# Designing a nanobody against a PilZ domain protein

How can a binder cover exposed hydrophobic side chains on a surface crowded with arginines? This site on a PilZ domain-containing protein from Alphaproteobacteria demands close packing without stranding charged groups away from water or a partner. All structures and binding effects here are computed, and none are measured.

Target: MAGGAQLSVTDMRRSTRHPVDYPVIGEHRDRGDLRLHVCNISAHGFMVDEVPELARGDRVIIRLPIVGRIEAYCIWTTDDRAGFQFERIIRVDQFEDMIRELQPNPRLRRRS

Starting nanobody: QVQLQESGGGLVQAGGSLRLSCAASGSLGSLYITGWYRQAPGKEREFVATINIDGDTVYADSVKGRFTISRDNAKNTVYLQMNSLKPEDTAVYYCAVIVFSDSGYRDSTEYWGQGTQVTVSS

In silico complex, binder last:
């Protein structure tokens, strides 16, 4: 896909979030395995809900389809949600394939 | 509509310092997180640091203790002070802002700048 030079500052300023329903084990270095539920994901990061004991700066390793194991840093928390940024941005080709795996209803992905 | 412009990059000797700036234009609203990322030649873009509206920070392990993120709310500008620079820090540095539409953090929009080159010579 040719794109870098045609991506304006405006186009680079937003990335599409994708709603997902993805339970996953997050490996935490100090607290062991955590059960996470990823409800939202982009190439840059993800959001989980029902997270009992996460703080900003916490690191987890999760396994994503296609991408495999990837580490992420917690950058915000609320009472019932937390946001993570991946340690690296997922390549667009891997991201597209991963989203196909994570969204089993293709009709919900239709653009219009 | 948010636009981000990075500045302050350049060429510096190993052990030196640079200060990057990220100026935001447009409305960020009341709930957002600003961050820095970097991309070295042949590598994926990687996380460097973030700062939220309360001033709380998160740093990647590779820069902790050497880099400091800070914010000037009056100027809508976030800074990355980079000390003790190493050749491995050579990269294009990108500013990003995650803007949240409500206090529940349910909806977000990510904005990215065009990047500023940092080159650290050995």
């Amino acid at each position: 896909m040719a794109g870098g030079a045609q991506l304006s500052v405006t186009d680079m300023r937003r990335s599409t979030r994708h709603p997902v329903d993805y339970p996953v084990i997050g490996e935490h270095r100090d607290r062991g395995d955590l059960r996470l539920h990823v409800c939202n994901i982009s190439a840059h990061g993800f959001m989980v809900d029902e997270v009992p004991e996460l703080a900003r700066g916490d690191r987890v390793i999760i396994r994503l389809p296609i991408v495999g194991r990837i580490e992420a840093y917690c950058i915000w928390t609320t009472d019932d949600r937390a946001g993570f940024q991946f340690e690296r941005i997922i390549r667009v080709d891997q991201f597209e394939d991963m989203i196909r795996e994570l969204q089993p209803n293709p009709r919900l992905r239709r653009r219009s | 509509q948010v636009q981000l412009q990075e500045s302050g990059g350049g060429l510096v000797q190993a052990g030196g310092s640079l200060r990057l700036s990220c100026a935001a234009s447009g409305s960020l609203g009341s709930l957002y997180i600003t961050g820095w990322y970097r991309q070295a030649p042949g590598k994926e873009r990687e996380f460097v640091a973030t700062i939220n509206i309360d001033g709380d920070t998160v740093y990647a392990d590779s820069v902790k203790g050497r880099f400091t993120i800070s914010r000037d709310n009056a100027k809508n500008t976030v800074y990355l002070q980079m000390n003790s620079l190493k050749p491995e820090d050579t990269a294009v540095y990108y500013c990003a802002v995650i803007v949240f539409s409500d206090s529940g953090y349910r909806d977000s929009t990510e904005y990215w700048g065009q990047g500023t080159q940092v080159t650290v010579s050995s």

Numbering runs sequentially along each chain, without an antibody scheme. Mutations are always in the binder, and each mutant is made from, and compared with, the best design so far.

## Asp56 to Ser and Tyr105 to Arg

Q: Asp56 in CDR2 forms a salt bridge with target Arg56, while Tyr105 in CDR3 rests on target Trp76 and Thr78. Suppose they become Ser and Arg. What happens to binding?

A: It likely improves, and both mutations are kept. Ser56 hydrogen-bonds to target Arg56, whose salt bridge passes to binder Asp54. Arg105 lies against target Trp76, possibly in a cation–π interaction. Neither mutation can be credited alone.

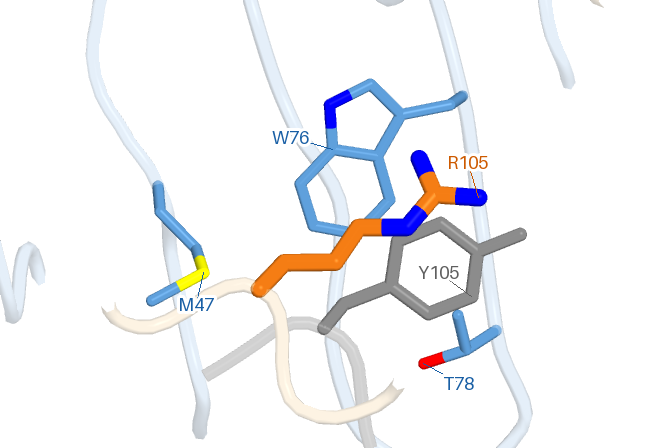
Tyr105 to Arg near target Met47, Trp76 and Thr78, with the old side chain gray, the new one orange and target residues blue. Only one of the repeated predictions is pictured each time, with dashes for its possible hydrogen bonds; the description keeps to bonds found in a majority of the models.

## Gly104 to Asp and Arg106 to Tyr

Q: In CDR3, Gly104 grazes target Met47 and Arg81, and Arg106 grazes target Asn40. How do Asp104 and Tyr106 affect the favourability of binding?

A: It is predicted to fall. Tyr106 packs on target Met47 and Asp104 brushes target Trp76, but the binder shifts, and its Ile33, Arg45 and Phe47 lose packing. Those losses may outweigh the local gain.

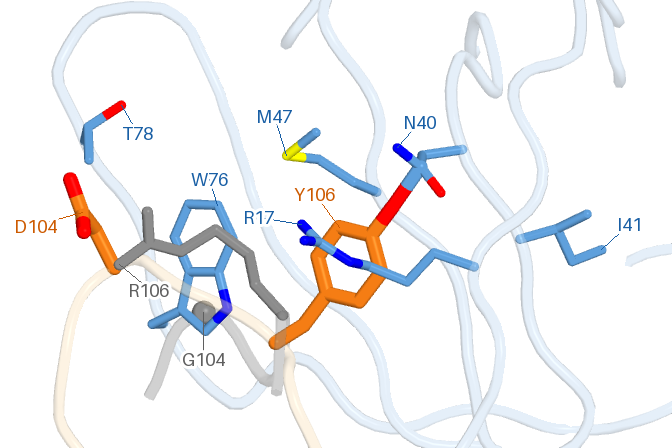
Gly104 to Asp and Arg106 to Tyr near target Asn40, Met47 and Trp76, with the old binder laid onto the new pose.

## Asn52 to Asp

Q: Asn52 in CDR2 hydrogen-bonds to the backbone of target Ile75. If we swap in Asp, does the binder hold on differently?

A: Yes, the predicted hold is better, and Asp52 is kept. It forms a salt bridge with target Arg56, probably repaying the hydrogen bonds lost at binder positions 52 and 56.

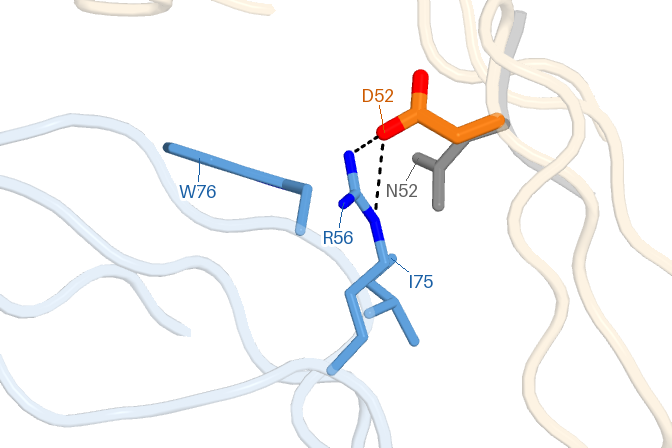
Asn52 to Asp near target Arg56, Ile75 and Trp76.

## Asp54 to Trp and Arg105 to Asn

Q: Asp54 in CDR2 pairs with target Arg56. Arg105 sits near that like charge and packs on target Trp76 and Thr78. What do Trp54 and Asn105 do to binding?

A: They greatly weaken predicted binding, leaving no reliable pose. Removing either the charge pair or the long side chain could be responsible.

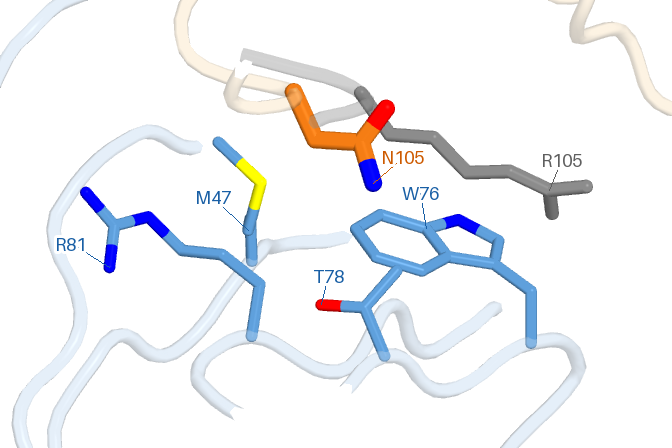
Arg105 to Asn near target Met47, Trp76, Thr78 and Arg81.

## Arg105 to Gly

Q: Does replacing Arg105, which covers target Trp76 and Thr78, with Gly reduce the binder's hold?

A: Yes, the modelled hold drops sharply. Gly105 only skims target Met47. The packing on Trp76 apparently matters more than escaping repulsion from target Arg56.

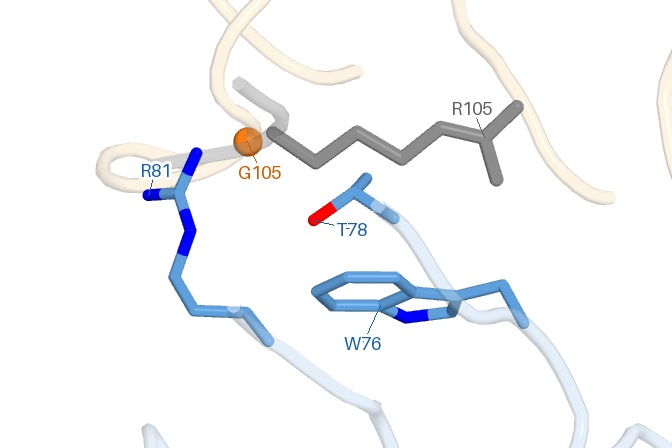
Arg105 to Gly near target Trp76, Thr78 and Arg81.

## Val58 to Met

Q: Val58 in CDR2 nestles against target Arg56, Gly57, Tyr73 and Ile75. Suppose it becomes Met. What happens to binding?

A: It probably weakens greatly. Met58 keeps target Gly57 and Tyr73 but loses Arg56 and Ile75, suggesting that a compact, branched side chain fits better than a long one.

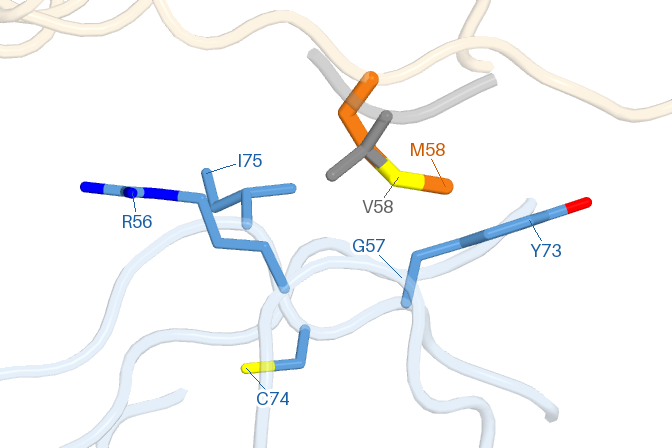
Val58 to Met near target Arg56, Gly57, Tyr73 and Ile75.

## Asp52 to Gly

Q: Asp52 packs and pairs with target Arg56. How does Gly affect the favourability of binding?

A: It falls steeply in the prediction. Gly52 makes no lasting contact, and binder Arg105 leaves target Thr78. The missing salt bridge is the likely cause, perhaps alongside a looser loop.

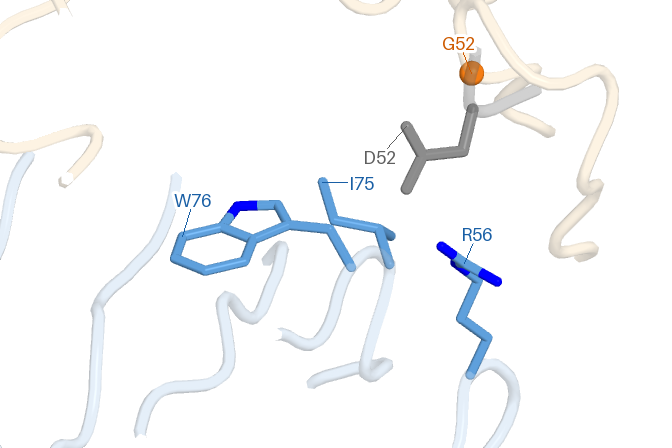
Asp52 to Gly near target Arg56, Ile75 and Trp76.

## Arg105 to Glu

Q: Arg105 lies on target Trp76 and Thr78, near target Arg56. If we swap in Glu, does the hold change?

A: Yes, it is predicted to be far poorer, and no dependable pose emerges. An acid might seem suited to the nearby arginine, but probably makes a poor partner for the electron-rich face of tryptophan.

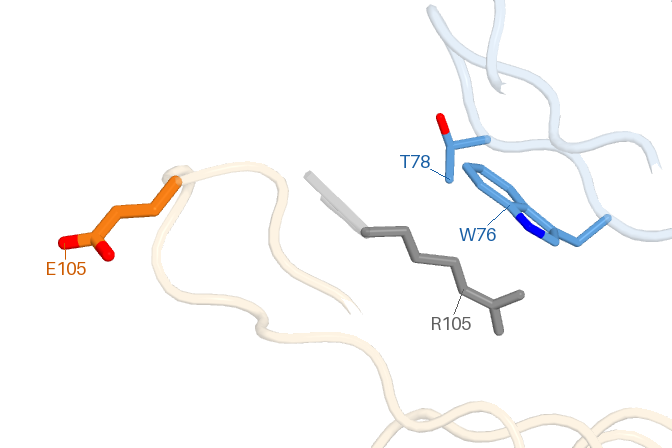
Arg105 to Glu near target Trp76 and Thr78, laid onto the earlier design's pose.

## Arg105 to Asp

Q: What does replacing Arg105 with the shorter Asp, beside target Trp76 and Thr78, do to binding?

A: It weakens computed binding severely, again without a credible pose. Asp probably combines an unsuitable charge with too little reach.

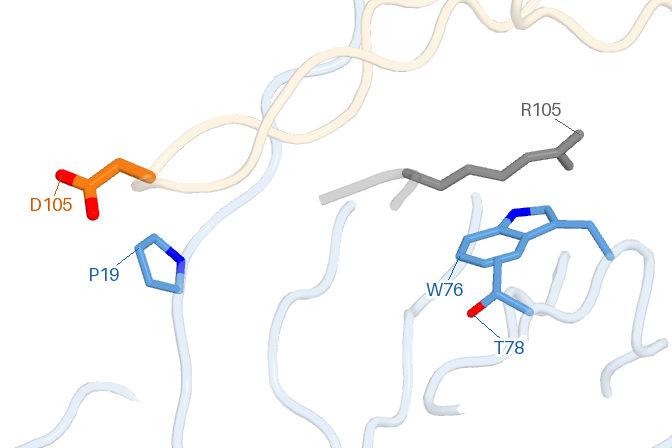
Arg105 to Asp near target Pro19, Trp76 and Thr78, laid onto the earlier design's pose.

## Val58 to Arg and Arg106 to Thr

Q: Val58 sits against target Arg56, Gly57, Tyr73 and Ile75, while Arg106 touches target Arg81 despite their like charges. Do Arg58 and Thr106 reduce the hold?

A: Yes, the expected hold is much reduced, and the pose is uncertain. A long cation plausibly misfits Val58's snug site, although Thr106 may contribute.

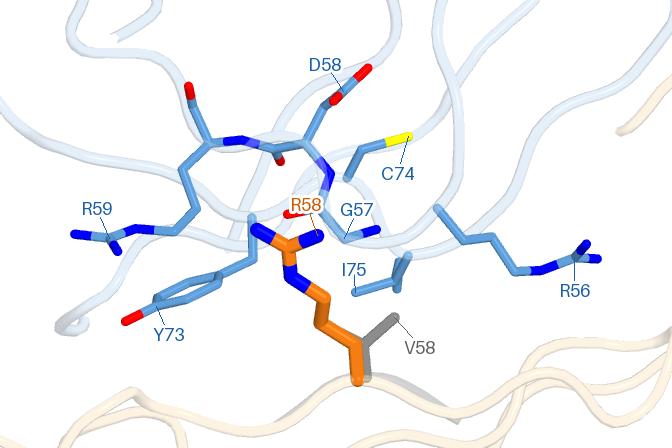
Val58 to Arg near target Arg56, Gly57, Arg59, Tyr73 and Ile75, laid onto the earlier design's pose.

## Ser108 to Gly

Q: Ser108 in CDR3 only brushes target Arg17. Suppose it becomes Gly. What happens to binding?

A: Probably little, and Ser stays. Gly108 skims target Thr16 and Arg17, so the serine side chain seems to add little in this design.

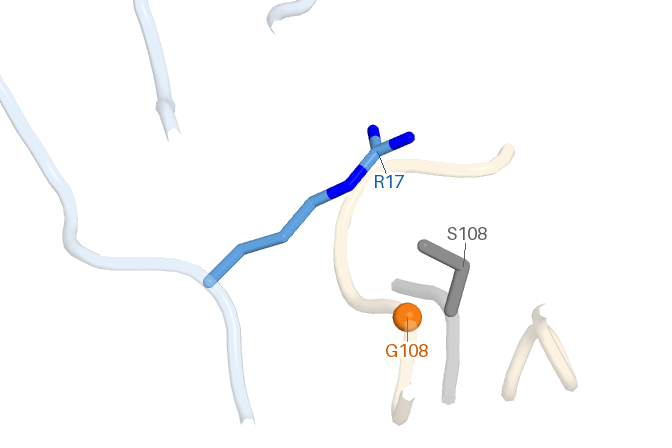
Ser108 to Gly near target Arg17.

## Asp107 to Leu

Q: Asp107 in CDR3 has no persistent target contact. How does Leu affect the favourability of binding?

A: It is about unchanged in the prediction, and Asp stays. Leu107 finds no partner either. The pose shifts, costing some packing on target Ile75 and binder Glu110's salt bridge; the contacts do not explain why this is tolerated.

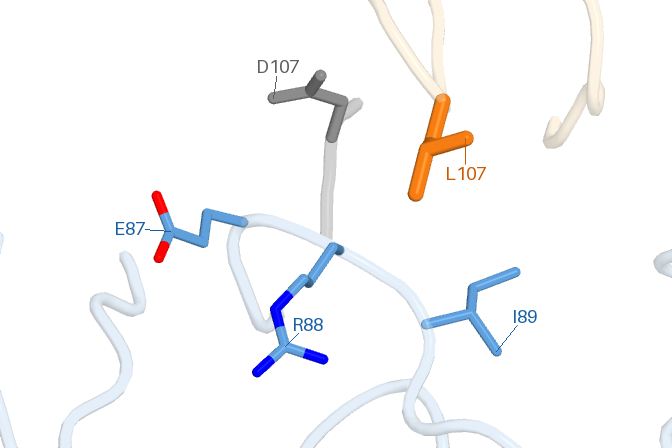
Asp107 to Leu with target Glu87, Arg88 and Ile89, and the old binder laid onto the new pose.

## Tyr59 to Arg

Q: Tyr59 in CDR2 hardly reaches target Tyr73. If we swap in Arg, does the hold change?

A: Not really, as modelled, and Tyr stays. The new arginine is just as peripheral, which probably explains the indifference.

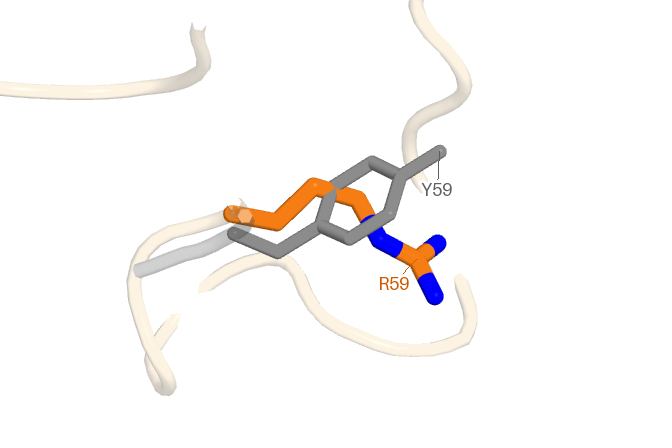
Tyr59 to Arg, with no target residue close enough to draw.

## Glu110 to Met

Q: Glu110 in CDR3 forms a salt bridge with target Arg17, and packs on and hydrogen-bonds to target His44. What does Met do to binding?

A: It strengthens predicted binding, and Met110 is kept. It packs on His44 and makes a backbone hydrogen bond with target Ser15, while binder Ser108 now hydrogen-bonds to Arg17. Met may cover the histidine without the cost of stripping water from a carboxylate.

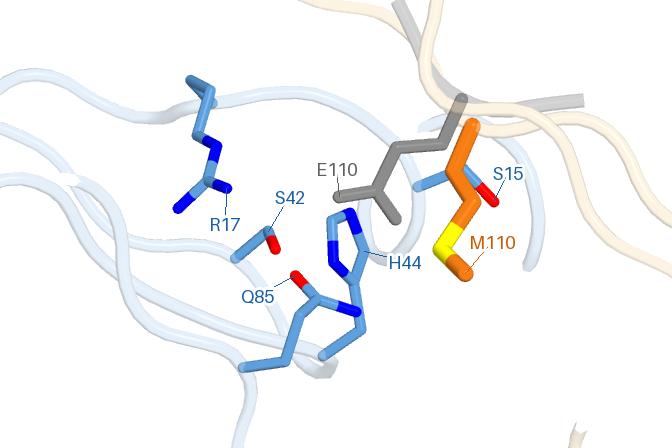
Glu110 to Met near target Ser15, Arg17 and His44.

## Arg105 to Gln

Q: Arg105 now packs on target Trp76, still near target Arg56. Does Gln reduce the hold?

A: Yes, the computed hold is weaker. Gln105 still touches Trp76, so contact alone seems insufficient. Arginine's flat, charged tip probably suits the ring better.

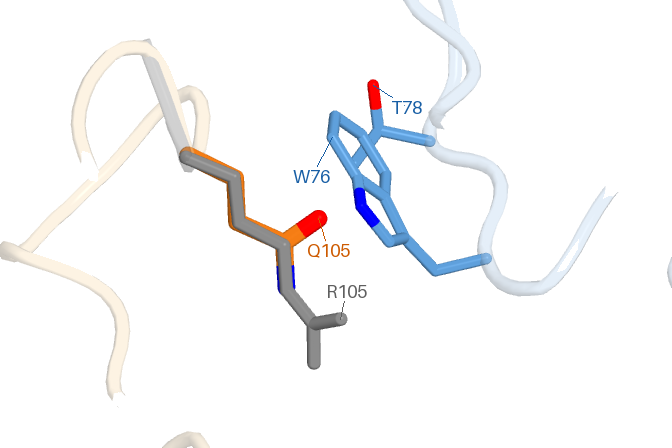
Arg105 to Gln near target Trp76 and Thr78.

## Ile33 to Phe and Gly104 to Asn

Q: Ile33 in CDR1 packs on target Ile75 and Trp76, and Gly104's backbone hydrogen-bonds to target Arg81. Suppose they become Phe and Asn. What happens to binding?

A: It probably weakens. Phe33 keeps Ile75 but trades Trp76 for target Gln85, and Asn104 loses the hydrogen bond. Either change could explain the decline.

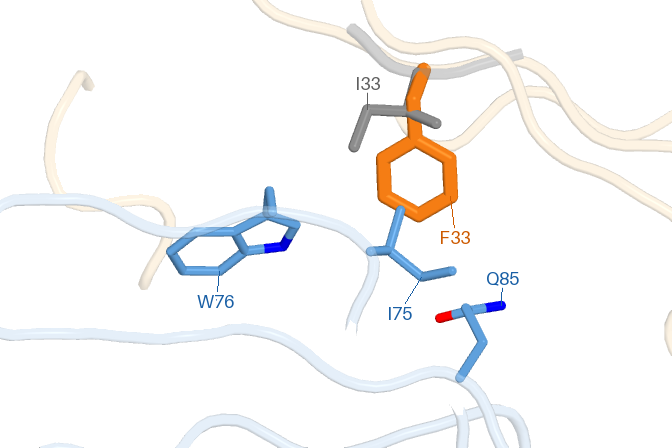
Ile33 to Phe near target Ile75, Trp76 and Gln85.

## The resulting design

The best design overall carries Asn52 to Asp, Asp56 to Ser, Tyr105 to Arg and Glu110 to Met. It is predicted to bind far better than the starting nanobody, with a confidently modelled interface.

Final sequence: QVQLQESGGGLVQAGGSLRLSCAASGSLGSLYITGWYRQAPGKEREFVATIDIDGSTVYADSVKGRFTISRDNAKNTVYLQMNSLKPEDTAVYYCAVIVFSDSGRRDSTMYWGQGTQVTVSS

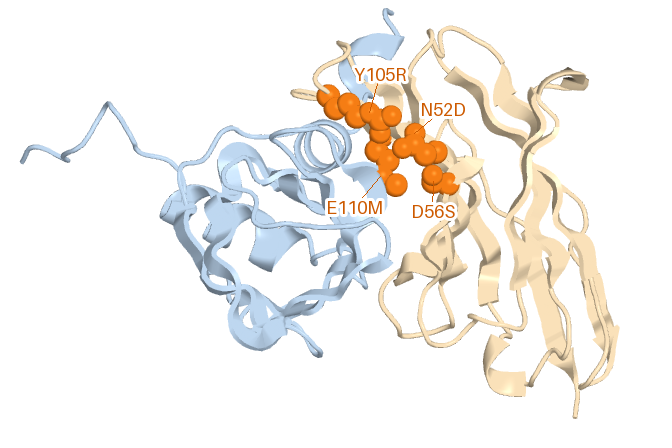
The final complex, with the target pale blue, the binder pale orange and side chains that differ from the start as orange spheres.

## What this target wants

The predictions favor close packing over target Tyr73, Ile75 and Trp76, with compact Val at binder position 58 and Arg at 105, supported by Ile33, Phe47 and Phe100. Target Arg56 is best met by binder Asp52, with Asp54 alongside, and target His44 by Met at binder position 110.

The framework also contributes, though no mutant tests it. Binder Arg45 and Phe47 make backbone hydrogen bonds with target Ile89 and Glu87, and binder Asp61 pairs with target Arg29 and Arg59.

The predictions disfavor Gly, Gln and especially acids at binder position 105, long side chains at 58, and loss of the acid at 52. Gly104 is safest retained, although it is only changed alongside other mutations. Binder positions 59, 107 and 108 tolerate the substitutions tried, without predicted gain.